Antibody substitutions against a DUF1857 protein

The target is a DUF1857 domain-containing protein from Streptomycetaceae.

Target sequence (residues cited without a prefix): MRTISATVPVNEPGRPDEVHLDRDDVWAGLLDKAQNAVPYVAGMQECTVVERRPDGLVREVVIHGERIREEVVFHPKRRVTFSRHDERATWLIHNDIAEDENGLTLTFSATMEIEEGEEGDGQAARVRVGYLEALRTTLARTRENVAAGSMVSVG

Starting antibody Fv (heavy chain H: and light chain L:, each numbered sequentially): VH: EVQLVESGGSVVQPGRALRLSCAASGIKFRKYKMYWVRQAPGKGLEWLGYIDGVDDTAYYADSVKGRFTISRDNSKNTLYLQMNSLRIEDTAVYYCAKDLFRFPDFPLLIGVWGQGTTVTVSS VL: QSVLTQPRSVSGSPGQSVTISCTGTSSNNFGKNDASWYQQHPGKAPKFMIYDGNERTSGVPDRFSGSKSGNTASLIISGLQAEDEADYYCSSNANNNIMVFGGGTQLTVL

Computed backbone of the complex, before any changes:
């Protein structure tokens, strides 16, 4: 089992024209992604919440033509956890909102079985690259939602 | 170290059948989608299809659909290609290959290739 | 039927750079998909070189890189060496369950 992660700043200093996101904004984006993942996840075709729980939900998704059941746990304004249980593998993902000396950060991480040696290094690299793109997409979609909400009162 | 070794290639007459095998080692075979790809003499690579490891669902290129069958035996770490009604244009080196990653979060991607086995269809 | 178009051949001298293009159809290619690239020396199996646009597999020199502009993916080989003389294939997904290869490009190092 290895943990593979990617982290980006929520508000990059070199982008002064971008809408600023606070922790509540990022949290709303993660909640939307958990319940309505199609706009956020490349290759995702369907996302249906099949059960709601006090601290999470169960969803069924179709990604790259495959139907998958995921259990989702919410840790408000801090973490969303996704888990899959099937005969092939156990797979655990965290989406974490944190803070460093430069402001808010967003981290996606996966704990999974990967092969040893160079094969496993290639698998880990693919996950990390995919997470960098997913992080950027998630923040971009979150900014769009915030901008749309901010524009409603202007009319 | 992942190794894929094809076997079963031979010289056969048109209309005959042939079964190719691919022995896999160095991986948890059942977790990976597996591919067949062929290359006719002097020609490019032609993707033939793949089979999933969990439910044995297989998908085929239109060129071989209905004539070729991909199967696997996870207890033997072996992939098979059953080729029926062989034609002269099926003459090729046949490669097995392994998907890079076992989770559906990523699209299909051929990573590791075998050495190939040669099928010659001639009268 | 390949939906990915590559030039039949390209050539370059040692130390130069060459670019091998891979152009999809207007309806469904590199707008949403990334190319992968395979190298094949005569009599050998293909070798997986580049995936997800520009990620190199282990052992592939950094003089090999990939890029994408519009519906064309490119393999760029800088600092050309004699051992780079080979056939090169791009690949992408036609849909969730079907892969396709380009027709292949023969690189000659003069």
């Amino acid at each position: 089992m290895r943990t593979i992660s990617a982290t980006v700043p929520v508000n990059e200093p070199g982008r002064p024209d971008e809408v600023h996101l606070d922790r509540d904004d990022v949290w709303a984006g993660l909640l939307d992604k958990a319940q309505n993942a199609v706009p956020y996840v490349a290759g995702m075709q369907e996302c249906t919440v099949v059960e709601r729980r006090p601290d999470g939900l169960v969803r069924e998704v179709v990604i790259h033509g495959e139907r998958i059941r995921e259990e989702v746990v919410f840790h408000p304004k801090r973490r969303v956890t996704f888990s899959r249980h099937d005969e092939r593998a156990t797979w655990l993902i965290h989406n974490d909102i944190a803070e460093d000396e430069n402001g808010l950060t967003l981290t996606f991480s996966a704990t999974m079985e990967i092969e040893e040696g160079e094969e496993g290094d290639g698998q880990a690299a693919r996950v990390r690259v995919g997470y960098l793109e997913a992080l950027r997409t998630t923040l971009a979609r979150t900014r769009e939602n915030v901008a749309a909400g901010s524009m409603v009162s202007v009319g | 170290e992942v190794q894929l070794v094809e076997s079963g290639g031979s010289v056969v007459q048109p209309g005959r059948a042939l079964r190719l095998s691919c022995a896999a080692s160095g991986i948890k075979f059942r977790k990976y989608k597996m591919y067949w790809v062929r290359q006719a003499p002097g020609k490019g690579l032609e993707w033939l299809g793949y089979i999933d490891g969990v439910d044995d669902t297989a998908y085929y290129a239109d060129s071989v659909k209905g004539r070729f069958t991909i199967s696997r035996d996870n207890s033997k770490n072996t992939l098979y290609l059953q080729m029926n009604s062989l034609r002269i244009e099926d003459t090729a080196v046949y490669y097995c290959a392994k998907d890079l990653f076992r989770f559906p979060d990523f699209p299909l991607l051929i990573g590791v290739w075998g050495q190939g086995t040669t099928v010659t269809v001639s009268s | 039927q390949s939906v990915l178009t590559q030039p039949r051949s390209v050539s370059g001298s040692p130390g130069q750079s060459v670019t091998i293009s891979c152009t999809g159809t207007s309806s469904n290619n590199f707008g949403k998909n990334d190319a992968s690239w395979y190298q094949q020396h005569p009599g050998k199996a293909p070798k997986f070189m580049i995936y997800d646009g520009n990620e190199r597999t282990s052992g592939v020199p950094d003089r090999f890189s990939g890029s994408k502009s519009g519906n064309t993916a490119s393999l760029i080989i800088s600092g050309l060496q004699a051992e780079d003389e080979a056939d090169y294939y791009c690949s992408s997904n036609a849909n969730n369950n079907i892969m396709v290869f380009g027709g292949g490009t023969q690189l000659t190092v003069l």

All structures and outcomes here are computed predictions, plausible but not confirmed by measurement.

1. Is the H:Asp52Asn + H:Arg102Phe design predicted to bind less or more avidly than the starting antibody? More avidly, and both substitutions are kept. In CDR-H2, H:Asp52 lies near the like-charged Glu66, whereas the neutral asparagine has no lasting contact. In CDR-H3, H:Arg102 hydrogen-bonds to the Glu113 backbone, while phenylalanine rests against Trp91 instead. Relief of repulsion and aromatic packing may both help, but their shares cannot be separated.

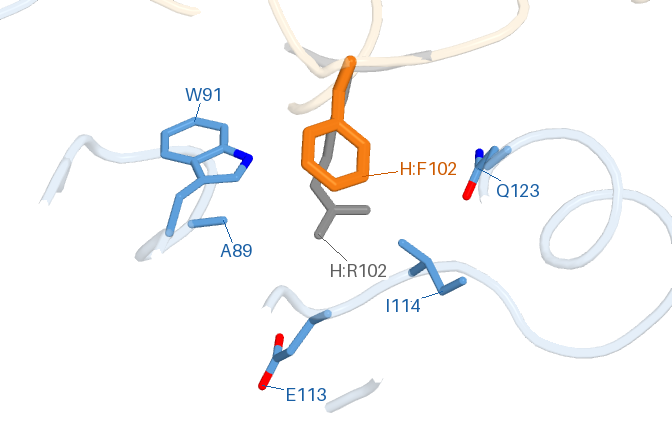
H:Arg102Phe near Trp91 and Glu113, with the old side chain gray, the new one orange and target residues blue. In every panel, a dashed line is a polar contact in that particular model; only those that persist from model to model count as bonds in the text.

2. What is the expected outcome of H:Phe102Met + L:Glu55Ile? Binding is likely impaired relative to the best design so far, so neither is kept. Methionine lies against Ile114 in place of Trp91, and in CDR-L2 isoleucine only grazes Val129, which the glutamate leans on. Losing either the aromatic ring or the acidic side chain could account for the decline.

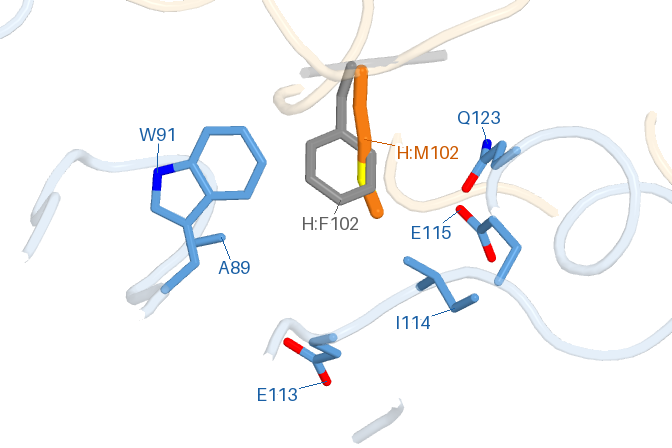
H:Phe102Met beside Trp91, Glu113 and Ile114.

3. Is this binder improved by H:Pro107Gly? It appears not; predicted binding is about the same, and proline stays. Glycine preserves this CDR-H3 position's backbone hydrogen bond to Arg126 and adds one to His64. Greater loop flexibility may offset the added bonding.

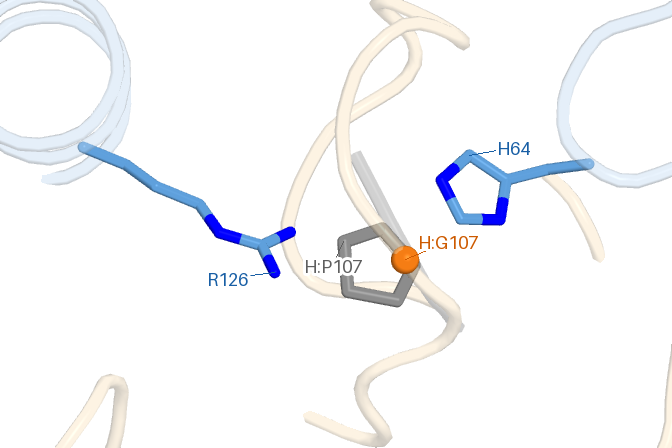
H:Pro107Gly with His64 and Arg126.

4. Should H:Leu109Arg + L:Ser58Ile bind less or more avidly than the best design so far? Less avidly, by prediction, and the pair is dropped. H:Leu109 in CDR-H3 touches Arg126, but arginine finds no stable partner and may be repelled by that positive charge. In CDR-L2, isoleucine stays against Glu118 but lacks the serine's hydrogen bond to it.

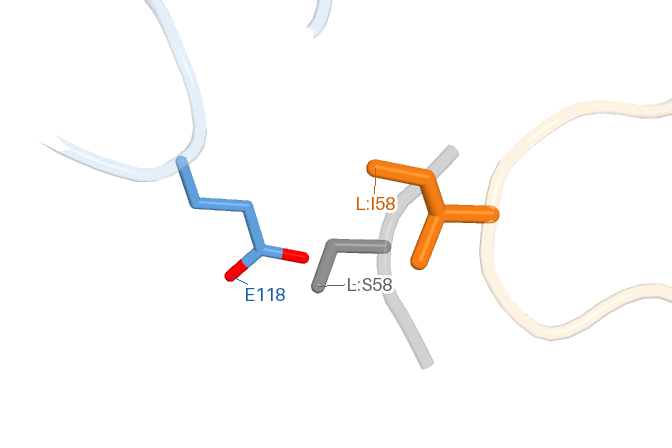
L:Ser58Ile next to Glu118.

5. How is H:Phe101Tyr + H:Asp105Gln expected to affect binding? It is likely much impaired, and neither is retained. Beforehand, these CDR-H3 residues make quite different contacts: H:Phe101 nestles against Met112, Gln123 and Val127, and H:Asp105 forms a salt bridge with Arg84. The altered antibody cannot be placed reliably on the target, so its contacts are unknown. A poorly accommodated hydroxyl or the missing negative charge is a possible cause.

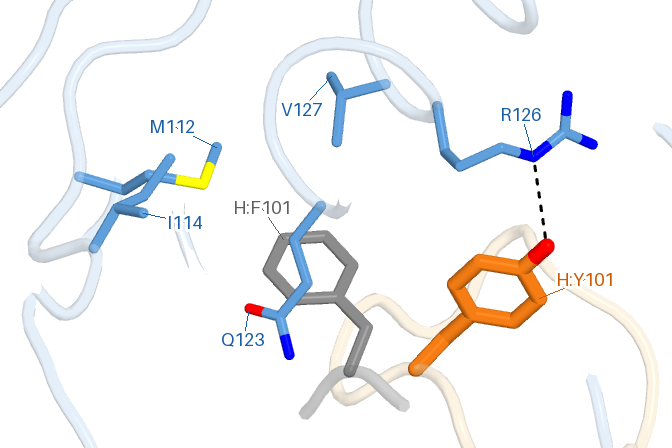
H:Phe101Tyr shown with Met112, Gln123 and Val127.

6. Does H:Lys28Met + L:Tyr51Phe improve the binder? It appears not; predicted binding worsens, and the pair is set aside. In CDR-H1, lysine only brushes Glu113, whereas methionine lies along Glu113, Ile114 and Glu115 and makes a backbone hydrogen bond to Glu115. Framework residue L:Phe51 still meets Arg126 but lacks the hydroxyl that bonds to the Gly122 backbone. H:Pro107 and H:Leu109 also lose their hold on Arg126, and these losses may outweigh the new packing.

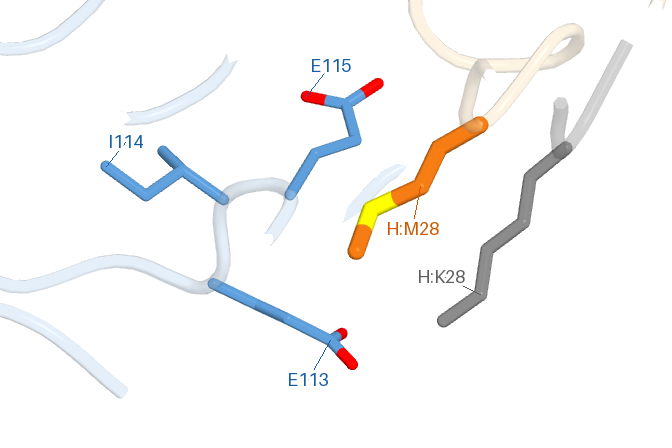
H:Lys28Met alongside Glu113, Ile114 and Glu115.

7. Is H:Val54Ile + H:Pro107Val modelled to bind less or more avidly than the best design so far? Less avidly, so it is not adopted. The larger isoleucine in CDR-H2 reaches Glu66 as well as Arg88. H:Val107 touches His64 but gives up the backbone bond to Arg126 that proline and glycine both make, and H:Pro104 leaves Trp91. A branched side chain may distort CDR-H3 here.

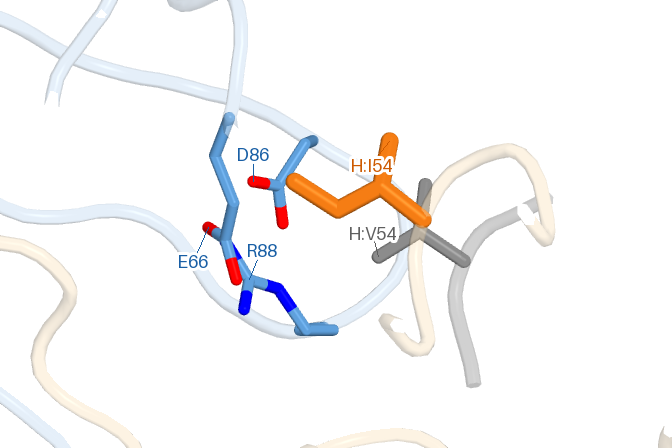
H:Val54Ile among Glu66, Asp86 and Arg88.

8. What binding outcome is expected from H:Phe106Leu? It is likely improved, and leucine is carried forward. Both residues at this CDR-H3 position contact Arg126 and Val127 and bond through their backbone to His64, but leucine meets Gln123 where phenylalanine meets Gly130. Elsewhere, H:Asn52 gains a hydrogen bond to the Gly65 backbone, while H:Tyr32 loses its bond to Gln123. The smaller side chain probably seats the loop better against the target helix.

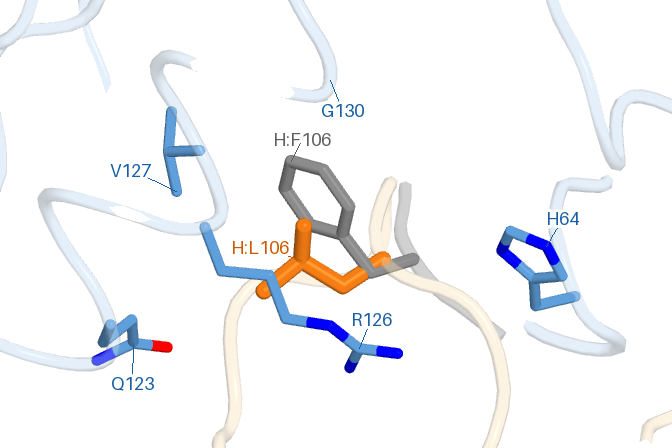
H:Phe106Leu with Gln123, Arg126, Val127 and Gly130.

9. Is the binder improved by L:Asn96Pro + L:Asn97Thr? The prediction suggests so, and both CDR-L3 substitutions are kept. Proline retains the contacts with Gly43 and Gln45 and adds His64. Threonine trades a hydrogen bond to the Gly65 backbone for contact with His64 too. Closer packing around that histidine, perhaps from a stiffer loop, may explain the gain.

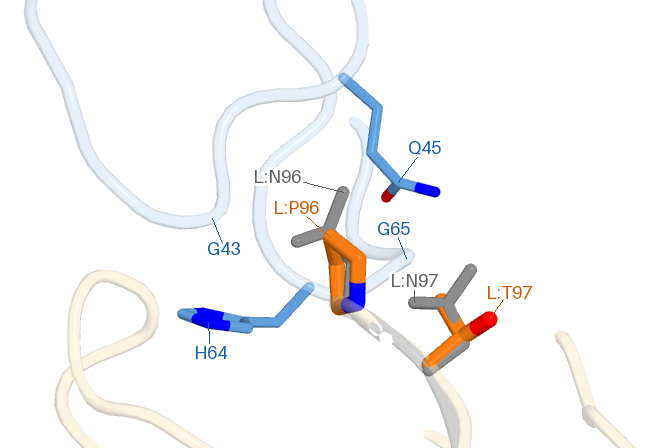
L:Asn96Pro + L:Asn97Thr near Gly43, Gln45, His64 and Gly65.

10. Would H:Asp105Ile + L:Pro96His bind less or more avidly than the best design so far? Far less avidly, as computed, and both are discarded. Isoleucine rests on Tyr131 but cannot replace the salt bridge to Arg84. Histidine keeps the proline's partners, although L:Thr97 slips off His64. The lost charge pair seems the likelier cause, though this design does not isolate it.

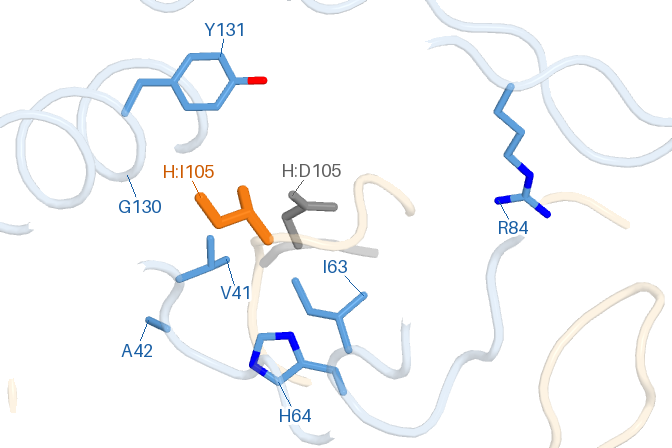
H:Asp105Ile with His64, Arg84 and Tyr131.

11. What is the expected effect of L:Pro96Gly? Binding is likely impaired, so proline remains. Glycine loses Gly43 and Gln45 and scarcely reaches His64, which L:Thr97 also releases. This lone substitution suggests that the proline ring supplies useful packing, rigidity or both.

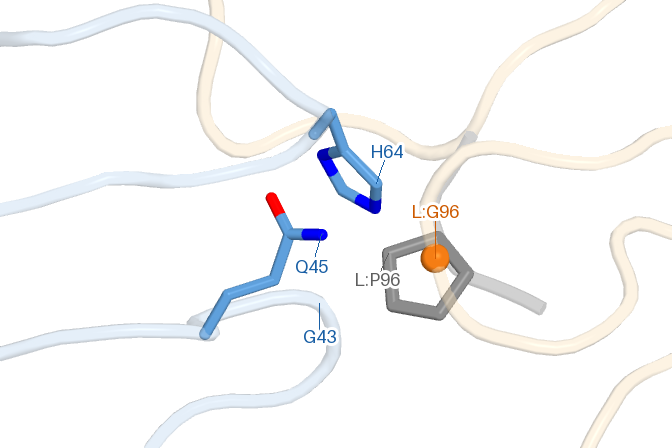
L:Pro96Gly beside Gly43, Gln45 and His64.

12. Does H:Phe101Ser + H:Leu106Phe make a better binder? It appears not; modelled binding worsens, and neither is kept. H:Phe101 by now lies across Gly122, Gln123 and Arg126, whereas serine offers only a hydrogen bond to Arg126. Phenylalanine at H:106 has the same partners as leucine here. The lost ring at H:101 may matter, but design 8 suggests that the reversal at H:106 also carries a cost.

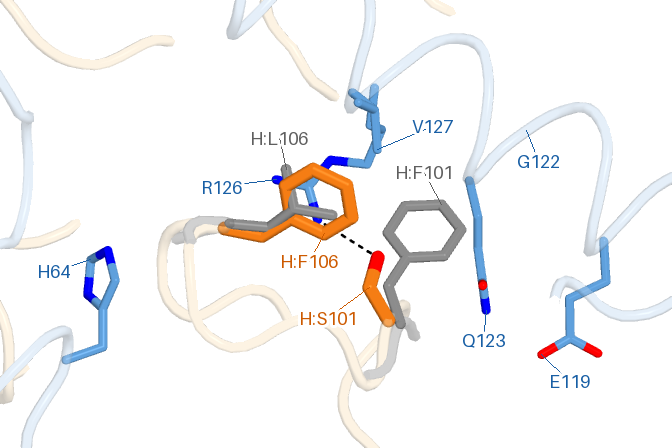
H:Phe101Ser + H:Leu106Phe with Gly122, Gln123, Arg126 and Val127.

13. Is H:Tyr50His + H:Leu109Val predicted to bind less or more avidly than the best design so far? More avidly, and both go forward. Their own contacts do not explain this: H:Tyr50 in CDR-H2 bonds to the His64 backbone and H:Leu109 touches Arg126, while neither replacement engages the target consistently. However, Arg126 gains a salt bridge with L:Asp34 and contact with L:Tyr51. The smaller side chains may let the light chain settle around that arginine.

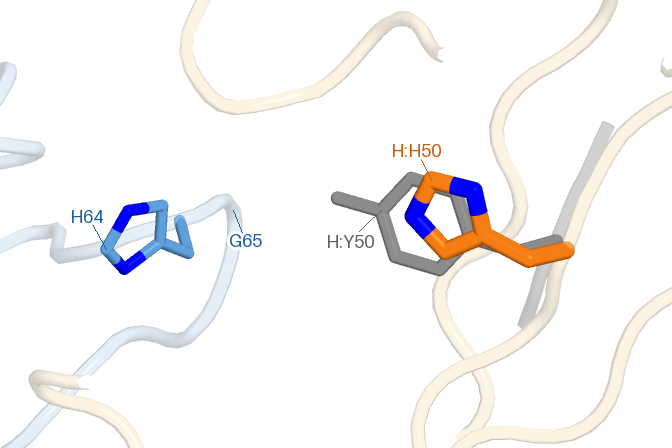
H:Tyr50His near His64 and Gly65.

14. What outcome is expected from H:Leu106Phe alone? Binding is likely impaired, and leucine stays. Phenylalanine reaches Gly130 instead of Gln123, while H:Phe102 loses its packing against Gln123 and H:Phe103 its backbone bond to it. This mirrors design 8 and suggests that the bulkier ring shifts the loop along the helix.

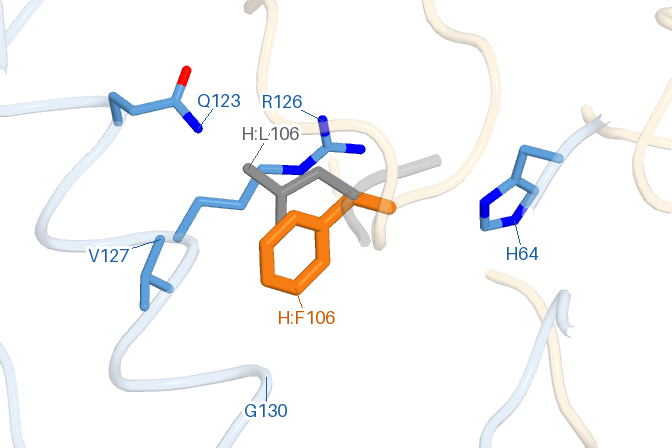
H:Leu106Phe among Gln123, Arg126, Val127 and Gly130.

15. Is this binder improved by H:Asp55Asn? It appears not; computed binding hardly changes, and aspartate is retained. This CDR-H2 residue only skims Gly65, Glu66 and Arg67, and asparagine skims just Arg67. Its charge probably matters little at the fringe of the interface.

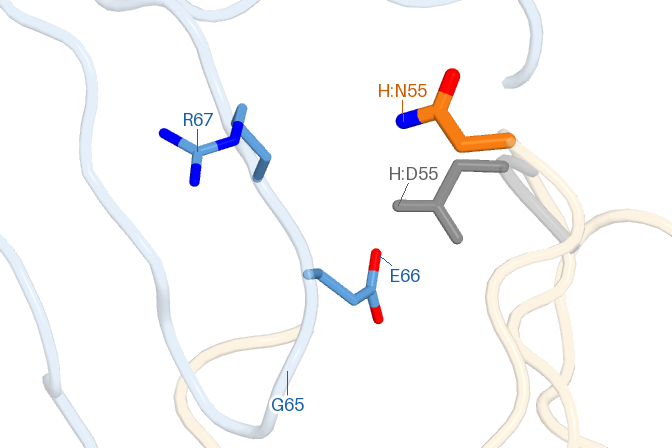
H:Asp55Asn with Gly65, Glu66 and Arg67.

16. Should H:Arg30Gly + H:Phe102Glu bind less or more avidly than the best design so far? Far less avidly, by prediction, and the pair is dropped. Glycine in CDR-H1 removes the salt bridge to Glu87. Glutamate keeps a backbone bond to Gln123 but loses the one to Arg88, along with the ring's packing against Ile114 and Gln123. The bridge from H:Asp105 to Arg84 also disappears. A charge in a partly nonpolar site may compound the lost ion pairs.

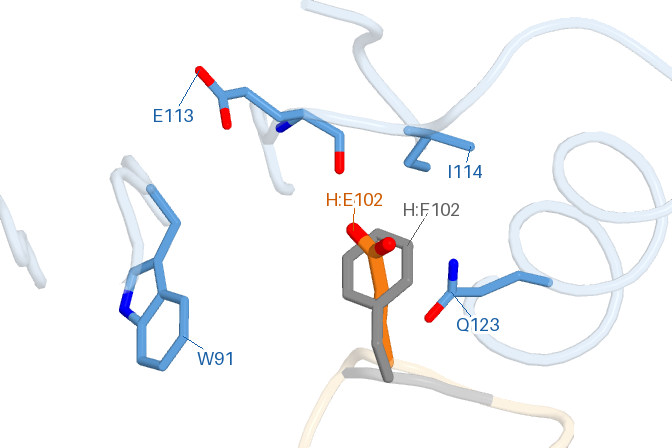
H:Phe102Glu near Trp91, Glu113, Ile114 and Gln123.

17. How is H:Phe101Thr + H:Phe102Met expected to fare? Binding is likely impaired, so both phenylalanines remain. Threonine touches Gln123 but no longer Arg126. Methionine holds the backbone bond to Arg88 but loses Ile114 and Gln123. These side chains probably cover the surface less well than the broad rings do.

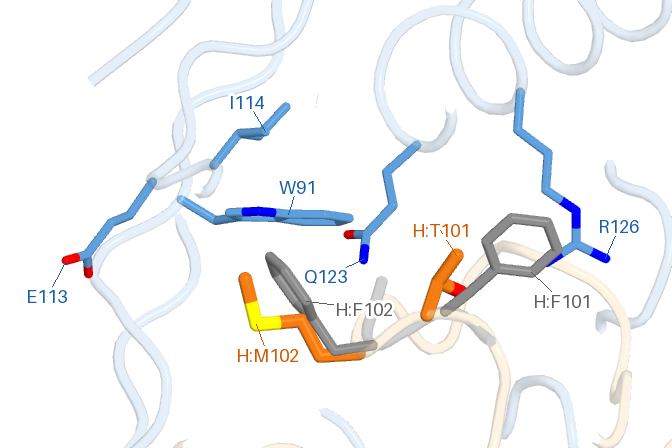
H:Phe101Thr + H:Phe102Met with Ile114, Gln123 and Arg126.

The best design overall is design 13, which is predicted to bind far better than the start and has a confidently modelled interface. It carries H:Tyr50His + H:Asp52Asn + H:Arg102Phe + H:Phe106Leu + H:Leu109Val + L:Asn96Pro + L:Asn97Thr.

Final sequence: VH: EVQLVESGGSVVQPGRALRLSCAASGIKFRKYKMYWVRQAPGKGLEWLGHINGVDDTAYYADSVKGRFTISRDNSKNTLYLQMNSLRIEDTAVYYCAKDLFFFPDLPLVIGVWGQGTTVTVSS VL: QSVLTQPRSVSGSPGQSVTISCTGTSSNNFGKNDASWYQQHPGKAPKFMIYDGNERTSGVPDRFSGSKSGNTASLIISGLQAEDEADYYCSSNANPTIMVFGGGTQLTVL

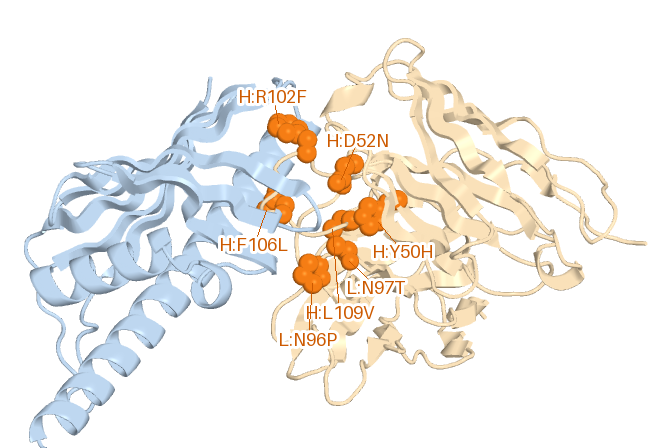
The whole final complex, with the target pale blue, the binder pale orange and side chains that differ from the start as orange spheres.

Against this target, the predictions favor a largely hydrophobic CDR-H3 with an acidic anchor. H:Phe101 and H:Phe102 cover Ile114, Gln123 and Arg126, H:Phe103 and H:Pro104 meet Trp91, and H:Asp105 pairs with Arg84. The clearest preferences, each shown by a lone substitution, are leucine over phenylalanine at H:106 and proline over glycine at L:96.

Around that core, the predictions favor complementary charges. H:Lys28, H:Arg30, H:Lys31, H:Lys33 and H:Lys98 face target glutamates, while L:Asp34, L:Asp52 and L:Glu55 surround Arg126. A neutral residue at H:52 and smaller ones at H:50 and H:109 also appear suitable.

Above all, the predictions argue against removing the acid at H:105 or replacing the phenylalanines at H:101 and H:102. They also disfavor glycine at H:30, valine at H:107 and arginine at H:109. These cautions all come from paired substitutions, so the cost of each one alone remains uncertain.